User: The surface this antibody Fv covers belongs to the PIN-family toxin component of a toxin-antitoxin system from a Myxococcales bacterium. What does that surface offer?

Target: MRVVVDTNVVVSALLRPGSVPARALDLLLERGALFLYDTRIVAEYRSVLARPKFRPIDPARRERLLDELLAAPPIAHVPAWPGPLLDPDDRMFVEVALASHADAVITGNLRDYPSDLGFEVLPPATLLARLESSR

Starting binder: VH: EVKLEESGAELVRPGASVTLSCAASGYTFIKNDIHWVKQPPVGGLEWIGTLYTYNGKTAYNQNFKGRATLTADKSSSTAYMELRSLTSEDSAVYYCTRDNAEDRTDLGRNYMGYWGQGTSVTVSS VL: DIQMTQSPSSLSASLGGKVTITCQSSQDIDSYLGWYQHKPGKGPRLLIHYTILLEPDIPSRFSGSGSGRDYSFSISNLEPEDTATYYCLQGYNNVLTFGAGTKLELK

This is the structural model for those sequences.
């Protein structure tokens, strides 16, 4: 599976070990999923995870997860996508998903993403249920 | 500064309808959902419903489904709740609230981080 | 709908002490639980979201824990201003459910 992971999924997976987002990402990693990102997405992951409100996150667990999610090289050429978005900060996730031909964007905030762009927009619970029902 | 300014107190007769308003400011209205909560004089807080401001969709507590209608005017950043067929049991303080998500990376969507001052509704014959 | 059972319904405690309030959900809610304070004469206030995340300006003597169906909220070093009714709220799905509330009085 080729996936782009929204920052909110990374945050919730790190805050609560054994949570649905954590289990979904763990199962994706176990099955050799390809995590798609560019340098803007890495910068957001690092910036958000450094916020004081997320101090309960275990630093060792954070770095292990990021090493796994960022194992492949970043997508180098990501064309601009000019479509309308609720939040401009979602643009990089849409653009990477389009440029890399992702199967899905994994997000807890479905309403923030357009439909019908050639990739699915999946919450962690839906993803986990699909992964558990298939091999 | 996020502010939710609710409409003033209402005195209404049984069987009437009331429409409460909630003028939002200090943020981009469609980025956050609006929840409505009832505080009766006796008893606990009760969630009435949620307005998903981006697309206008709603979810309702079953106890209010068919009697409550949540809408918004995006151009004025104002949410509305119409409550119909009022009885004395509807006498309460009603709050509008905004979700607690500060941006797209936050976990705060179904948590009520910002509260209006409340609107008192009195249903009396 | 997800039912929330909050305990106790009321309690009294001494200044400087500690109290613990619990909420149990009728199904696994995956830590999507918030805690709210409602003081007489004031509007409700969010203290904690996602089980453990303190809101800005909430003292660290307030804490939350739990997982699955069982959640706890604690206040240590109780102060007079902690007299309030406390509610849990599950936010797992699109139908939100408050607990029945716990009235806290300080002696």
């Amino acid at each position: 599976m080729r996936v782009v992971v929204d920052t909110n999924v990374v945050v919730s997976a790190l805050l609560r070990p054994g949570s649905v987002p954590a289990r979904a990402l763990d199962l994706l990693l176990e099955r050799g999923a390809l995590f798609l990102y560019d340098t803007r997405i890495v910068a957001e992951y690092r910036s958000v995870l450094a916020r004081p409100k997320f101090r309960p996150i275990d630093p060792a667990r954070r770095e292990r997860l990021l090493d796994e999610l960022l194992a492949a090289p970043p997508i180098a050429h990501v064309p601009a996508w000019p479509g309308p978005l609720l939040d401009p900060d979602d643009r990089m996730f849409v653009e990477v998903a389009l440029a890399s031909h992702a199967d899905a964007v994994i997000t807890g905030n479905l309403r923030d993403y357009p439909s019908d762009l050639g990739f699915e927009v999946l919450p962690p619970a839906t993803l986990l249920a699909r992964l558990e029902s298939s091999r | 500064e996020v502010k939710l300014e609710e409409s003033g107190a209402e005195l209404v007769r049984p069987g009437a309808s009331v429409t409460l308003s909630c003028a939002a400011s200090g943020y981009t209205f469609i980025k956050n959902d609006i929840h409505w909560v009832k505080q009766p004089p006796v008893g606990g807080l009760e969630w009435i419903g949620t307005l998903y401001t981006y697309n206008g969709k709603t979810a309702y507590n079953q106890n209010f489904k068919g009697r409550a209608t949540l809408t918004a005017d995006k151009s004025s950043s104002t949410a509305y709740m119409e409550l119909r067929s009022l009885t004395s049991e509807d006498s309460a303080v009603y709050y509008c609230t905004r979700d607690n998500a500060e941006d797209r990376t936050d976990l705060g969507r179904n948590y009520m981080g910002y509260w209006g001052q409340g609107t008192s509704v009195t249903v009396s014959s | 709908d997800i039912q929330m059972t909050q305990s106790p319904s009321s309690l009294s405690a001494s200044l400087g002490g500690k109290v613990t309030i619990t909420c149990q959900s009728s199904q696994d809610i995956d830590s999507y639980l918030g805690w709210y304070q409602h003081k007489p004469g004031k509007g409700p206030r969010l203290l904690i979201h996602y089980t453990i995340l303190l809101e800005p300006d909430i003292p660290s003597r307030f804490s939350g824990s739990g997982s699955g169906r069982d959640y706890s909220f604690s206040i240590s070093n109780l102060e007079p201003e902690d007299t309030a009714t406390y509610y849990c709220l599950q936010g797992y799905n699109n139908v939100l459910t408050f607990g029945a509330g716990t009235k806290l009085e300080l002696k």

Model: It has an acidic pocket formed by Asp6, Glu44 and Asp90, a largely nonpolar stretch around Val11 and Leu15, and basic side chains including Arg16, Arg51, Lys53 and Arg111. All structures and binding effects here are computed, not measured.

Binder residues carry HC or LC for heavy or light chain, and unprefixed residues are the target's. Numbering runs sequentially along each chain. Each mutant is compared with the template, the best design so far.

User: HC Tyr54 rests on Leu86, while LC Asp30 touches Ser19 and hydrogen-bonds to Val20's backbone. My colleague thinks HC Tyr54 to Leu with LC Asp30 to Leu binds more poorly. Is that true?

Model: Yes, predicted binding is far poorer, and no reliable pose emerges. A leucine side chain cannot make aspartate's hydrogen bond, which may matter, but either edit could be responsible.

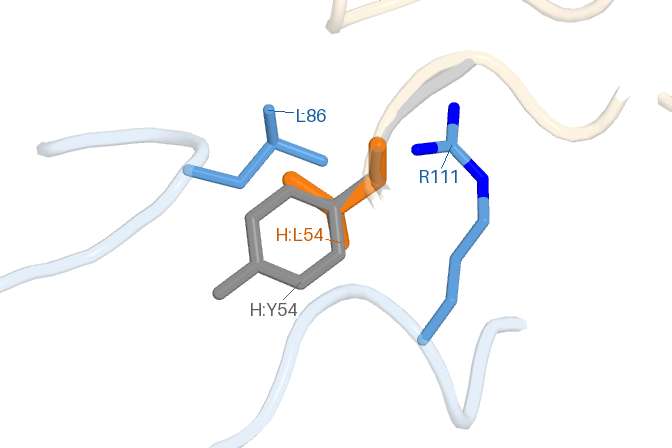
HC Tyr54 to Leu overlaid on the template's pose near Leu86 and Arg111, with the old side chain gray, the new orange and target residues blue. In every panel, a dashed line is a polar contact in that particular model; the discussion ignores those that don't recur across predictions.

User: HC Leu107 lies against Val11 and Ser12, and LC Tyr50 against Leu15 and Arg16. Could HC Leu107 to Thr with LC Tyr50 to Asn tighten the hold?

Model: No, the modelled hold is looser. HC Thr107 only grazes the target. LC Asn50 keeps Leu15 and hydrogen-bonds to Arg16, but Arg16 loses its links to LC Ser31, LC Ile52 and LC Gly66. Smaller polar residues probably cover this stretch less well.

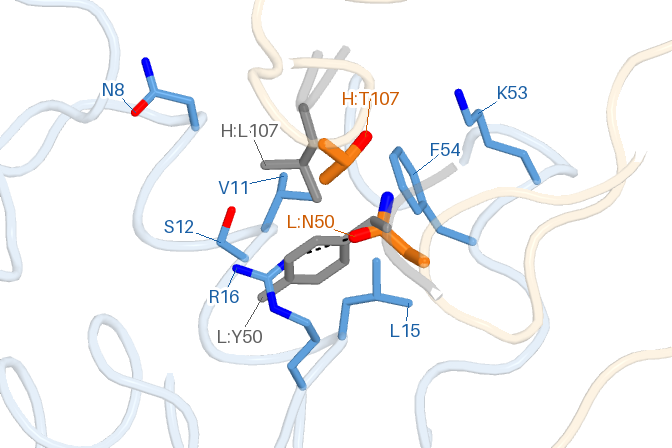
HC Leu107 to Thr and LC Tyr50 to Asn, with Val11, Ser12, Leu15 and Arg16.

User: HC Gly108 has no steady target contact. Statement: HC Gly108 to Ser would impair recognition. True?

Model: Not true; predicted recognition stays steady. The serine makes no lasting contact either, so the loop seems to tolerate a small side chain here. The template stands.

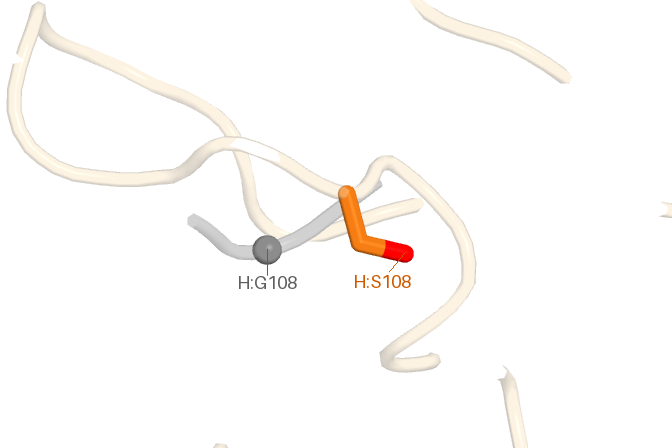
HC Gly108 to Ser, with the old binder overlaid on the new pose.

User: HC Arg109 sits near the like-charged Arg111, and LC Tyr50 covers Leu15 and Arg16. Is binding worse or better with HC Arg109 to Asp and LC Tyr50 to Phe?

Model: Far worse in the prediction, with no trustworthy pose. Reversing the charge might relieve repulsion from Arg111, but the acidic Asp112 is also nearby. The lost tyrosine hydroxyl could equally be the cause.

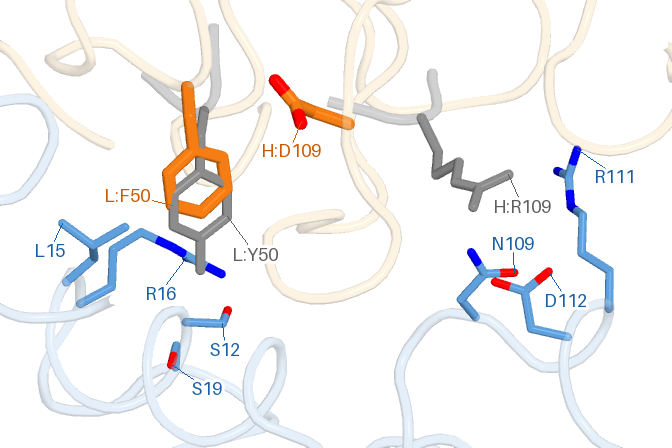
HC Arg109 to Asp and LC Tyr50 to Phe, with Leu15, Arg16, Arg111 and Asp112.

User: LC Ile52 leans on Arg16. After LC Ile52 to Ser, does the binder attach better?

Model: No, it is predicted to attach much less well, and its placement becomes uncertain. Isoleucine probably supports the hydrocarbon part of Arg16's side chain, which serine is too small and polar to do.

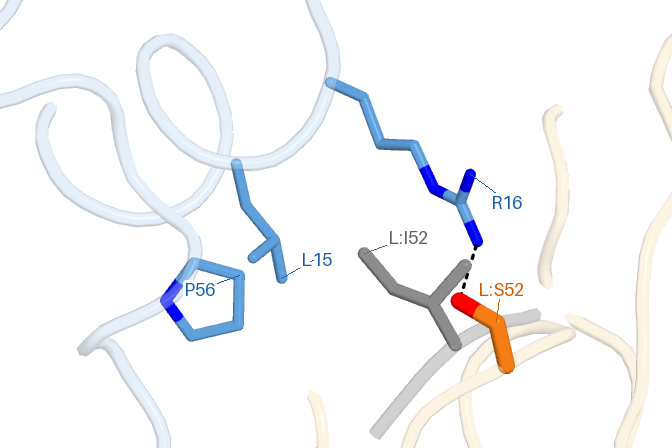
LC Ile52 to Ser, with Leu15, Arg16 and Pro56.

User: LC Leu33 makes no steady contact with the target. Is my colleague right that LC Leu33 to Val weakens binding?

Model: No, computed binding is stronger, and this mutant becomes the template. The valine also stays off the target. Elsewhere, HC Glu102 reaches Lys53 and HC Asp103 gains a backbone hydrogen bond with Arg51, while HC Leu107 leaves Val11. The effect looks indirect, perhaps through loop packing.

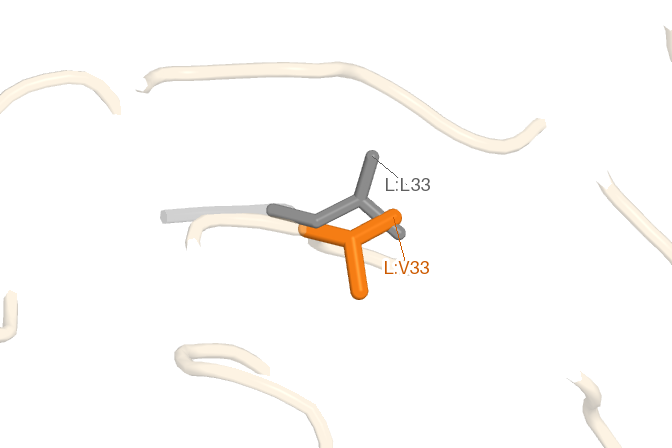
LC Leu33 to Val, with no target residue close enough to draw.

User: LC Asp30 still meets Ser19 and hydrogen-bonds to Val20's backbone. Could LC Asp30 to Tyr give a tighter hold?

Model: No, the predicted hold is far looser. The tyrosine finds no steady partner, and HC Asp103 loses its backbone bond with Arg51. A short carboxylate seems to suit Val20's backbone in a way a bulky ring cannot.

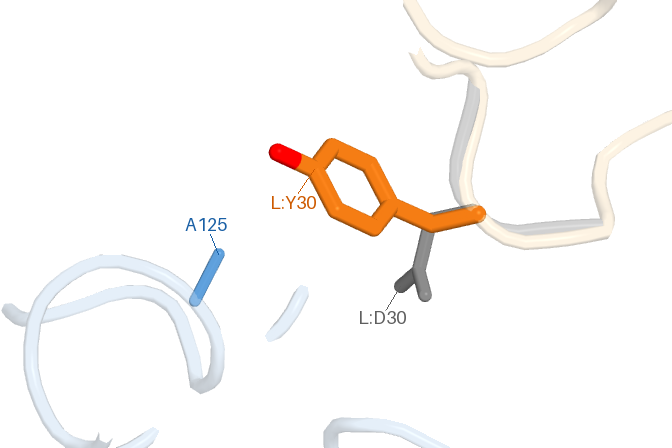
LC Asp30 to Tyr near Ala125, with the old binder overlaid on the new pose.

User: In this template HC Thr105 touches Val11 and Phe54, while LC Tyr32 has no steady contact. Statement: HC Thr105 to Ser with LC Tyr32 to Lys would impair recognition. True?

Model: Not true; predicted recognition improves, and both edits carry forward. HC Ser105 settles against Thr7, and LC Lys32 stays clear of the target. HC Asp106 gains a salt bridge with Lys53, and LC Thr51 meets Arg16. The loops may be seated better, but neither edit can be credited alone.

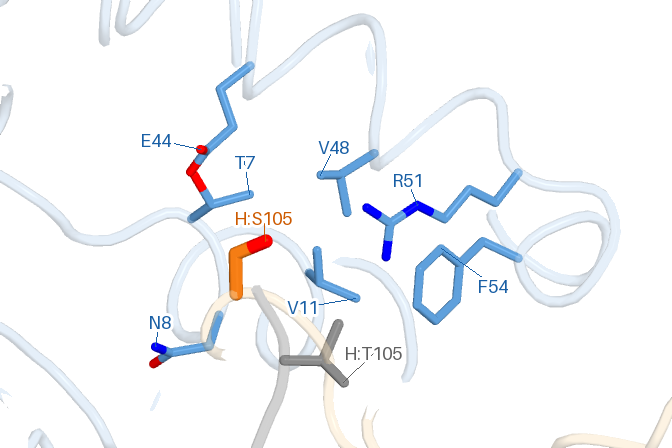
HC Thr105 to Ser, with Thr7, Val11 and Phe54.

User: HC Ser105 now touches Thr7, and LC Tyr92 has no steady partner. Is binding worse or better with HC Ser105 to Lys and LC Tyr92 to Lys?

Model: Better, as modelled, so both join the template. HC Lys105 runs along Thr7 and Val48 and forms salt bridges with Asp6, Glu44 and Asp90, while LC Lys92 makes no lasting contact. A long, positive side chain plausibly suits that acidic pocket, though this pair does not separate the contributions.

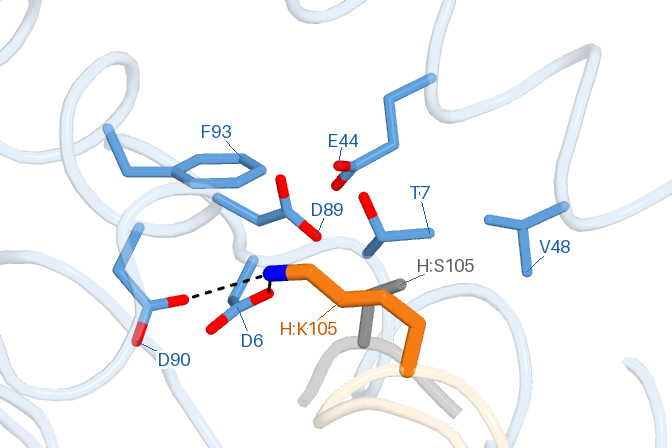
HC Ser105 to Lys, with Asp6, Thr7, Glu44, Val48 and Asp90.

User: HC Asp103 forms a salt bridge with Arg51, and LC Asp30 bonds to Val20's backbone. After HC Asp103 to Met and LC Asp30 to Glu, does the binder attach better?

Model: No, it is expected to attach less well. The methionine touches Ser47 and Arg51 without pairing charges, and the glutamate loses Val20. The pose shifts, separating HC Asp33 from Arg111. Either edit could be responsible, but LC position 30 may need aspartate's length as well as its charge.

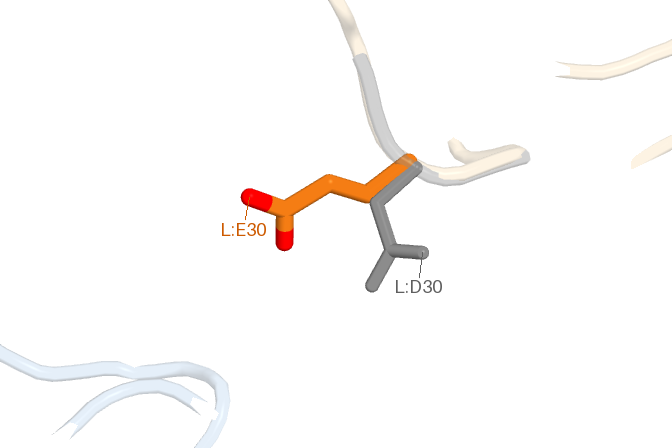
LC Asp30 to Glu, with the old binder overlaid on the new pose.

User: HC Lys105 occupies the acidic pocket, and LC Ser31 hydrogen-bonds to Arg16. My colleague expects poorer binding from HC Lys105 to Thr with LC Ser31 to Asn. Is that so?

Model: No, predicted binding is comparable, and the template stays. HC Thr105 trades the pocket for Val11 and Phe54, and LC Asn31 keeps the bond to Arg16. HC Glu102 picks up salt bridges with Arg51 and Lys53 as HC Asp103 releases Arg51. Together these may offset the lysine's loss.

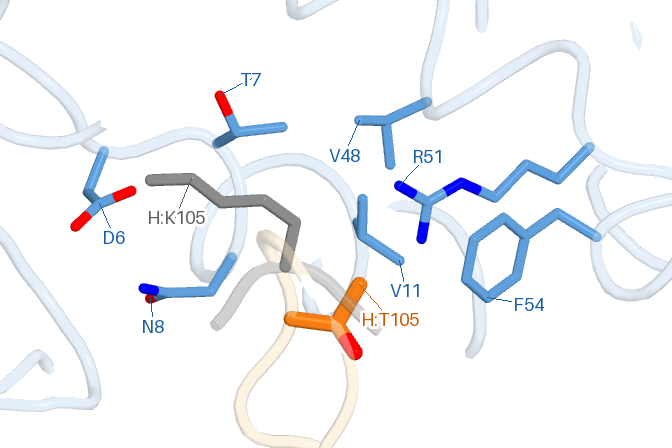
HC Lys105 to Thr, with Asp6, Thr7, Val11 and Phe54.

User: Starting again from that lysine's bridges to Asp6, Glu44 and Asp90, could HC Lys105 to Ser alone tighten the hold?

Model: No, the computed hold is looser. Serine merely brushes Arg51 and Phe54, and the same HC Glu102 bridges appear without making up the loss. This isolates lysine's advantage over serine. Threonine's methyl group may recover packing that serine lacks, although that mutant also carries LC Asn31.

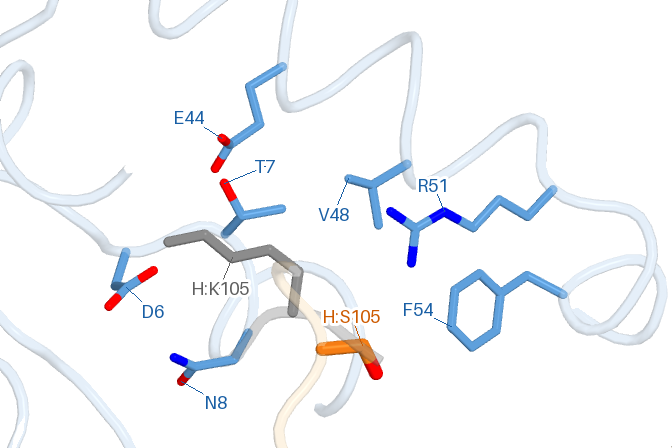
HC Lys105 to Ser, with Asp6, Glu44, Arg51 and Phe54.

User: LC Tyr50 covers Ser12, Leu15 and Arg16, and LC Leu53 meets Leu15, Lys53 and Phe54. Statement: LC Tyr50 to Ser with LC Leu53 to Phe would impair recognition. True?

Model: True, predicted recognition is severely impaired, leaving no dependable pose. Serine may leave a gap, or phenylalanine may crowd the patch. Every mutant lacking LC Tyr50 fares worse, but each carries another edit too.

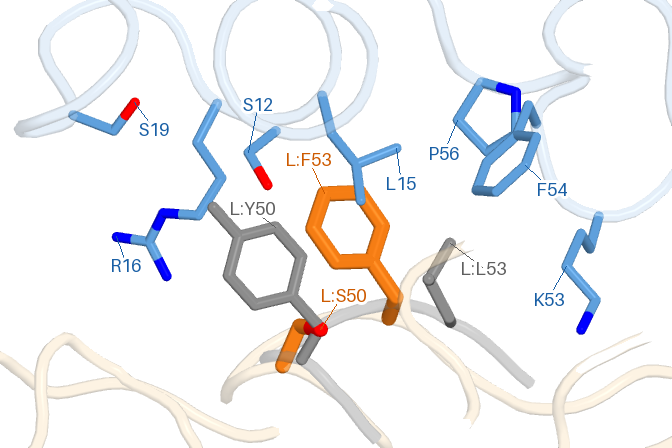
LC Tyr50 to Ser and LC Leu53 to Phe, with Ser12, Leu15, Arg16, Lys53 and Phe54.

User: HC Thr53 has no steady target contact. Is binding worse or better with HC Thr53 to Pro?

Model: Better in the prediction, making this the new template. The proline stays off the target, but neighbouring HC Tyr52 gains a hydrogen bond to Asp112, and HC Lys31 reaches Leu86. Proline restricts the backbone and may hold this loop in a useful shape.

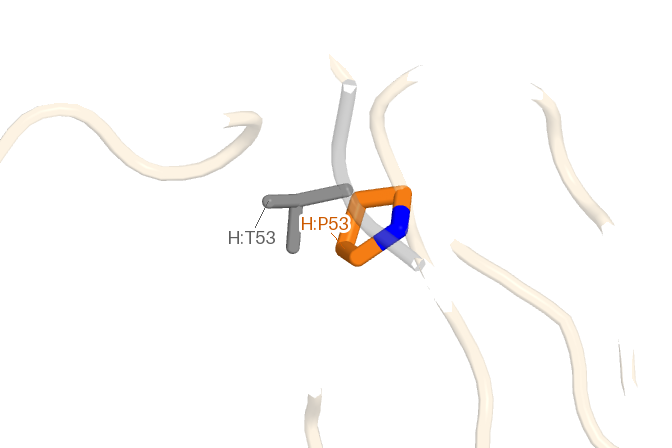
HC Thr53 to Pro, with no target residue close enough to draw.

User: HC Asp33 forms a salt bridge with Arg111. After HC Asp33 to Ser, does the binder attach better?

Model: No, it is predicted to attach less well. The serine has no steady contact, and the links from HC Tyr52 to Asp112 and HC Lys31 to Leu86 disappear. The charge pair probably anchors this side of the interface.

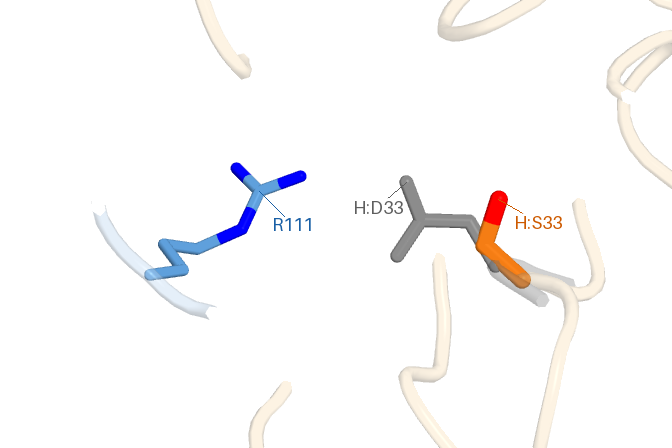
HC Asp33 to Ser, with Arg111.

User: HC Tyr52 rests on Arg111 and bonds to Asp112. HC Arg109, though close to Arg111, hydrogen-bonds to Asn109 and pairs with Asp112. Is my colleague right that HC Tyr52 to Gly with HC Arg109 to Thr binds more poorly?

Model: Yes, according to the prediction. The glycine loses contact, and the threonine only skims Asn109 and Arg111. Stripping two partners from Asp112 probably costs more than easing the repulsion gains, though each edit's share is unknown.

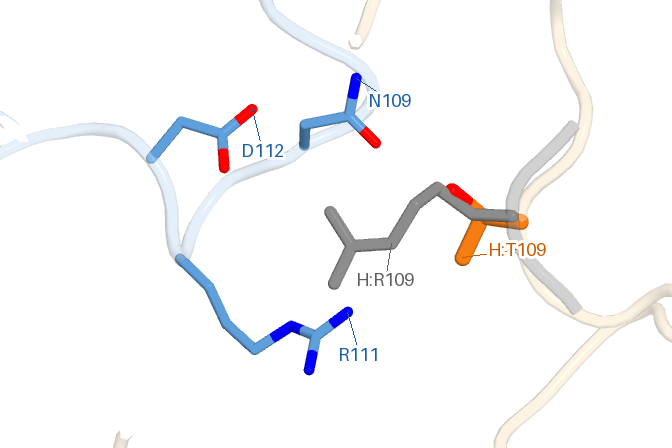
HC Arg109 to Thr, with Asn109, Arg111 and Asp112.

User: Which design is best overall, and what does this target want?

Model: The best carries HC Thr53 to Pro, HC Thr105 to Lys, LC Tyr32 to Lys, LC Leu33 to Val and LC Tyr92 to Lys. It is predicted to bind far better than the start, with a confidently modelled interface.

Final binder: VH: EVKLEESGAELVRPGASVTLSCAASGYTFIKNDIHWVKQPPVGGLEWIGTLYPYNGKTAYNQNFKGRATLTADKSSSTAYMELRSLTSEDSAVYYCTRDNAEDRKDLGRNYMGYWGQGTSVTVSS VL: DIQMTQSPSSLSASLGGKVTITCQSSQDIDSKVGWYQHKPGKGPRLLIHYTILLEPDIPSRFSGSGSGRDYSFSISNLEPEDTATYYCLQGKNNVLTFGAGTKLELK

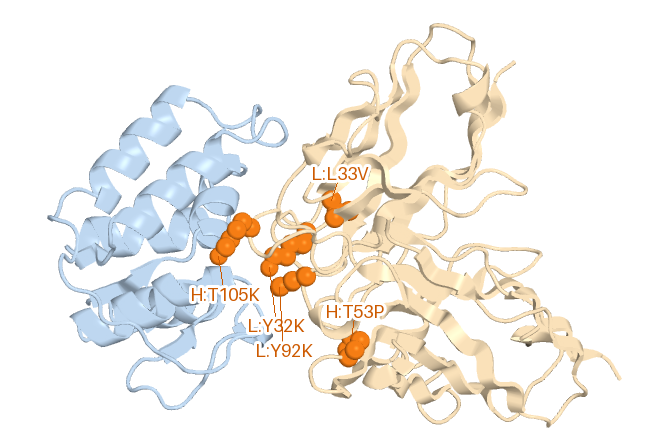
The whole final complex, with the target pale blue, the binder pale orange and side chains that differ from the start as orange spheres.

The predictions favor lysine over serine at HC position 105, reaching the acidic pocket, with threonine comparable when accompanied by LC Asn31. Single edits support a short acid at LC position 30 for Val20's backbone, an acid at HC position 33 for Arg111, and nonpolar bulk at LC position 52 against Arg16. Away from the contact surface, they favor HC Pro53 and LC Val33, probably for loop shape.

Paired edits suggest, less firmly, keeping LC Tyr50, LC Leu53 and HC Leu107 over the stretch from Val11 to Leu15, HC Tyr54 on Leu86, HC Asp103 opposite Arg51, and HC Tyr52 and HC Arg109 beside Asp112. The predictions argue against shrinking these packing residues, lengthening LC Asp30, or removing a charge merely because a like charge lies nearby.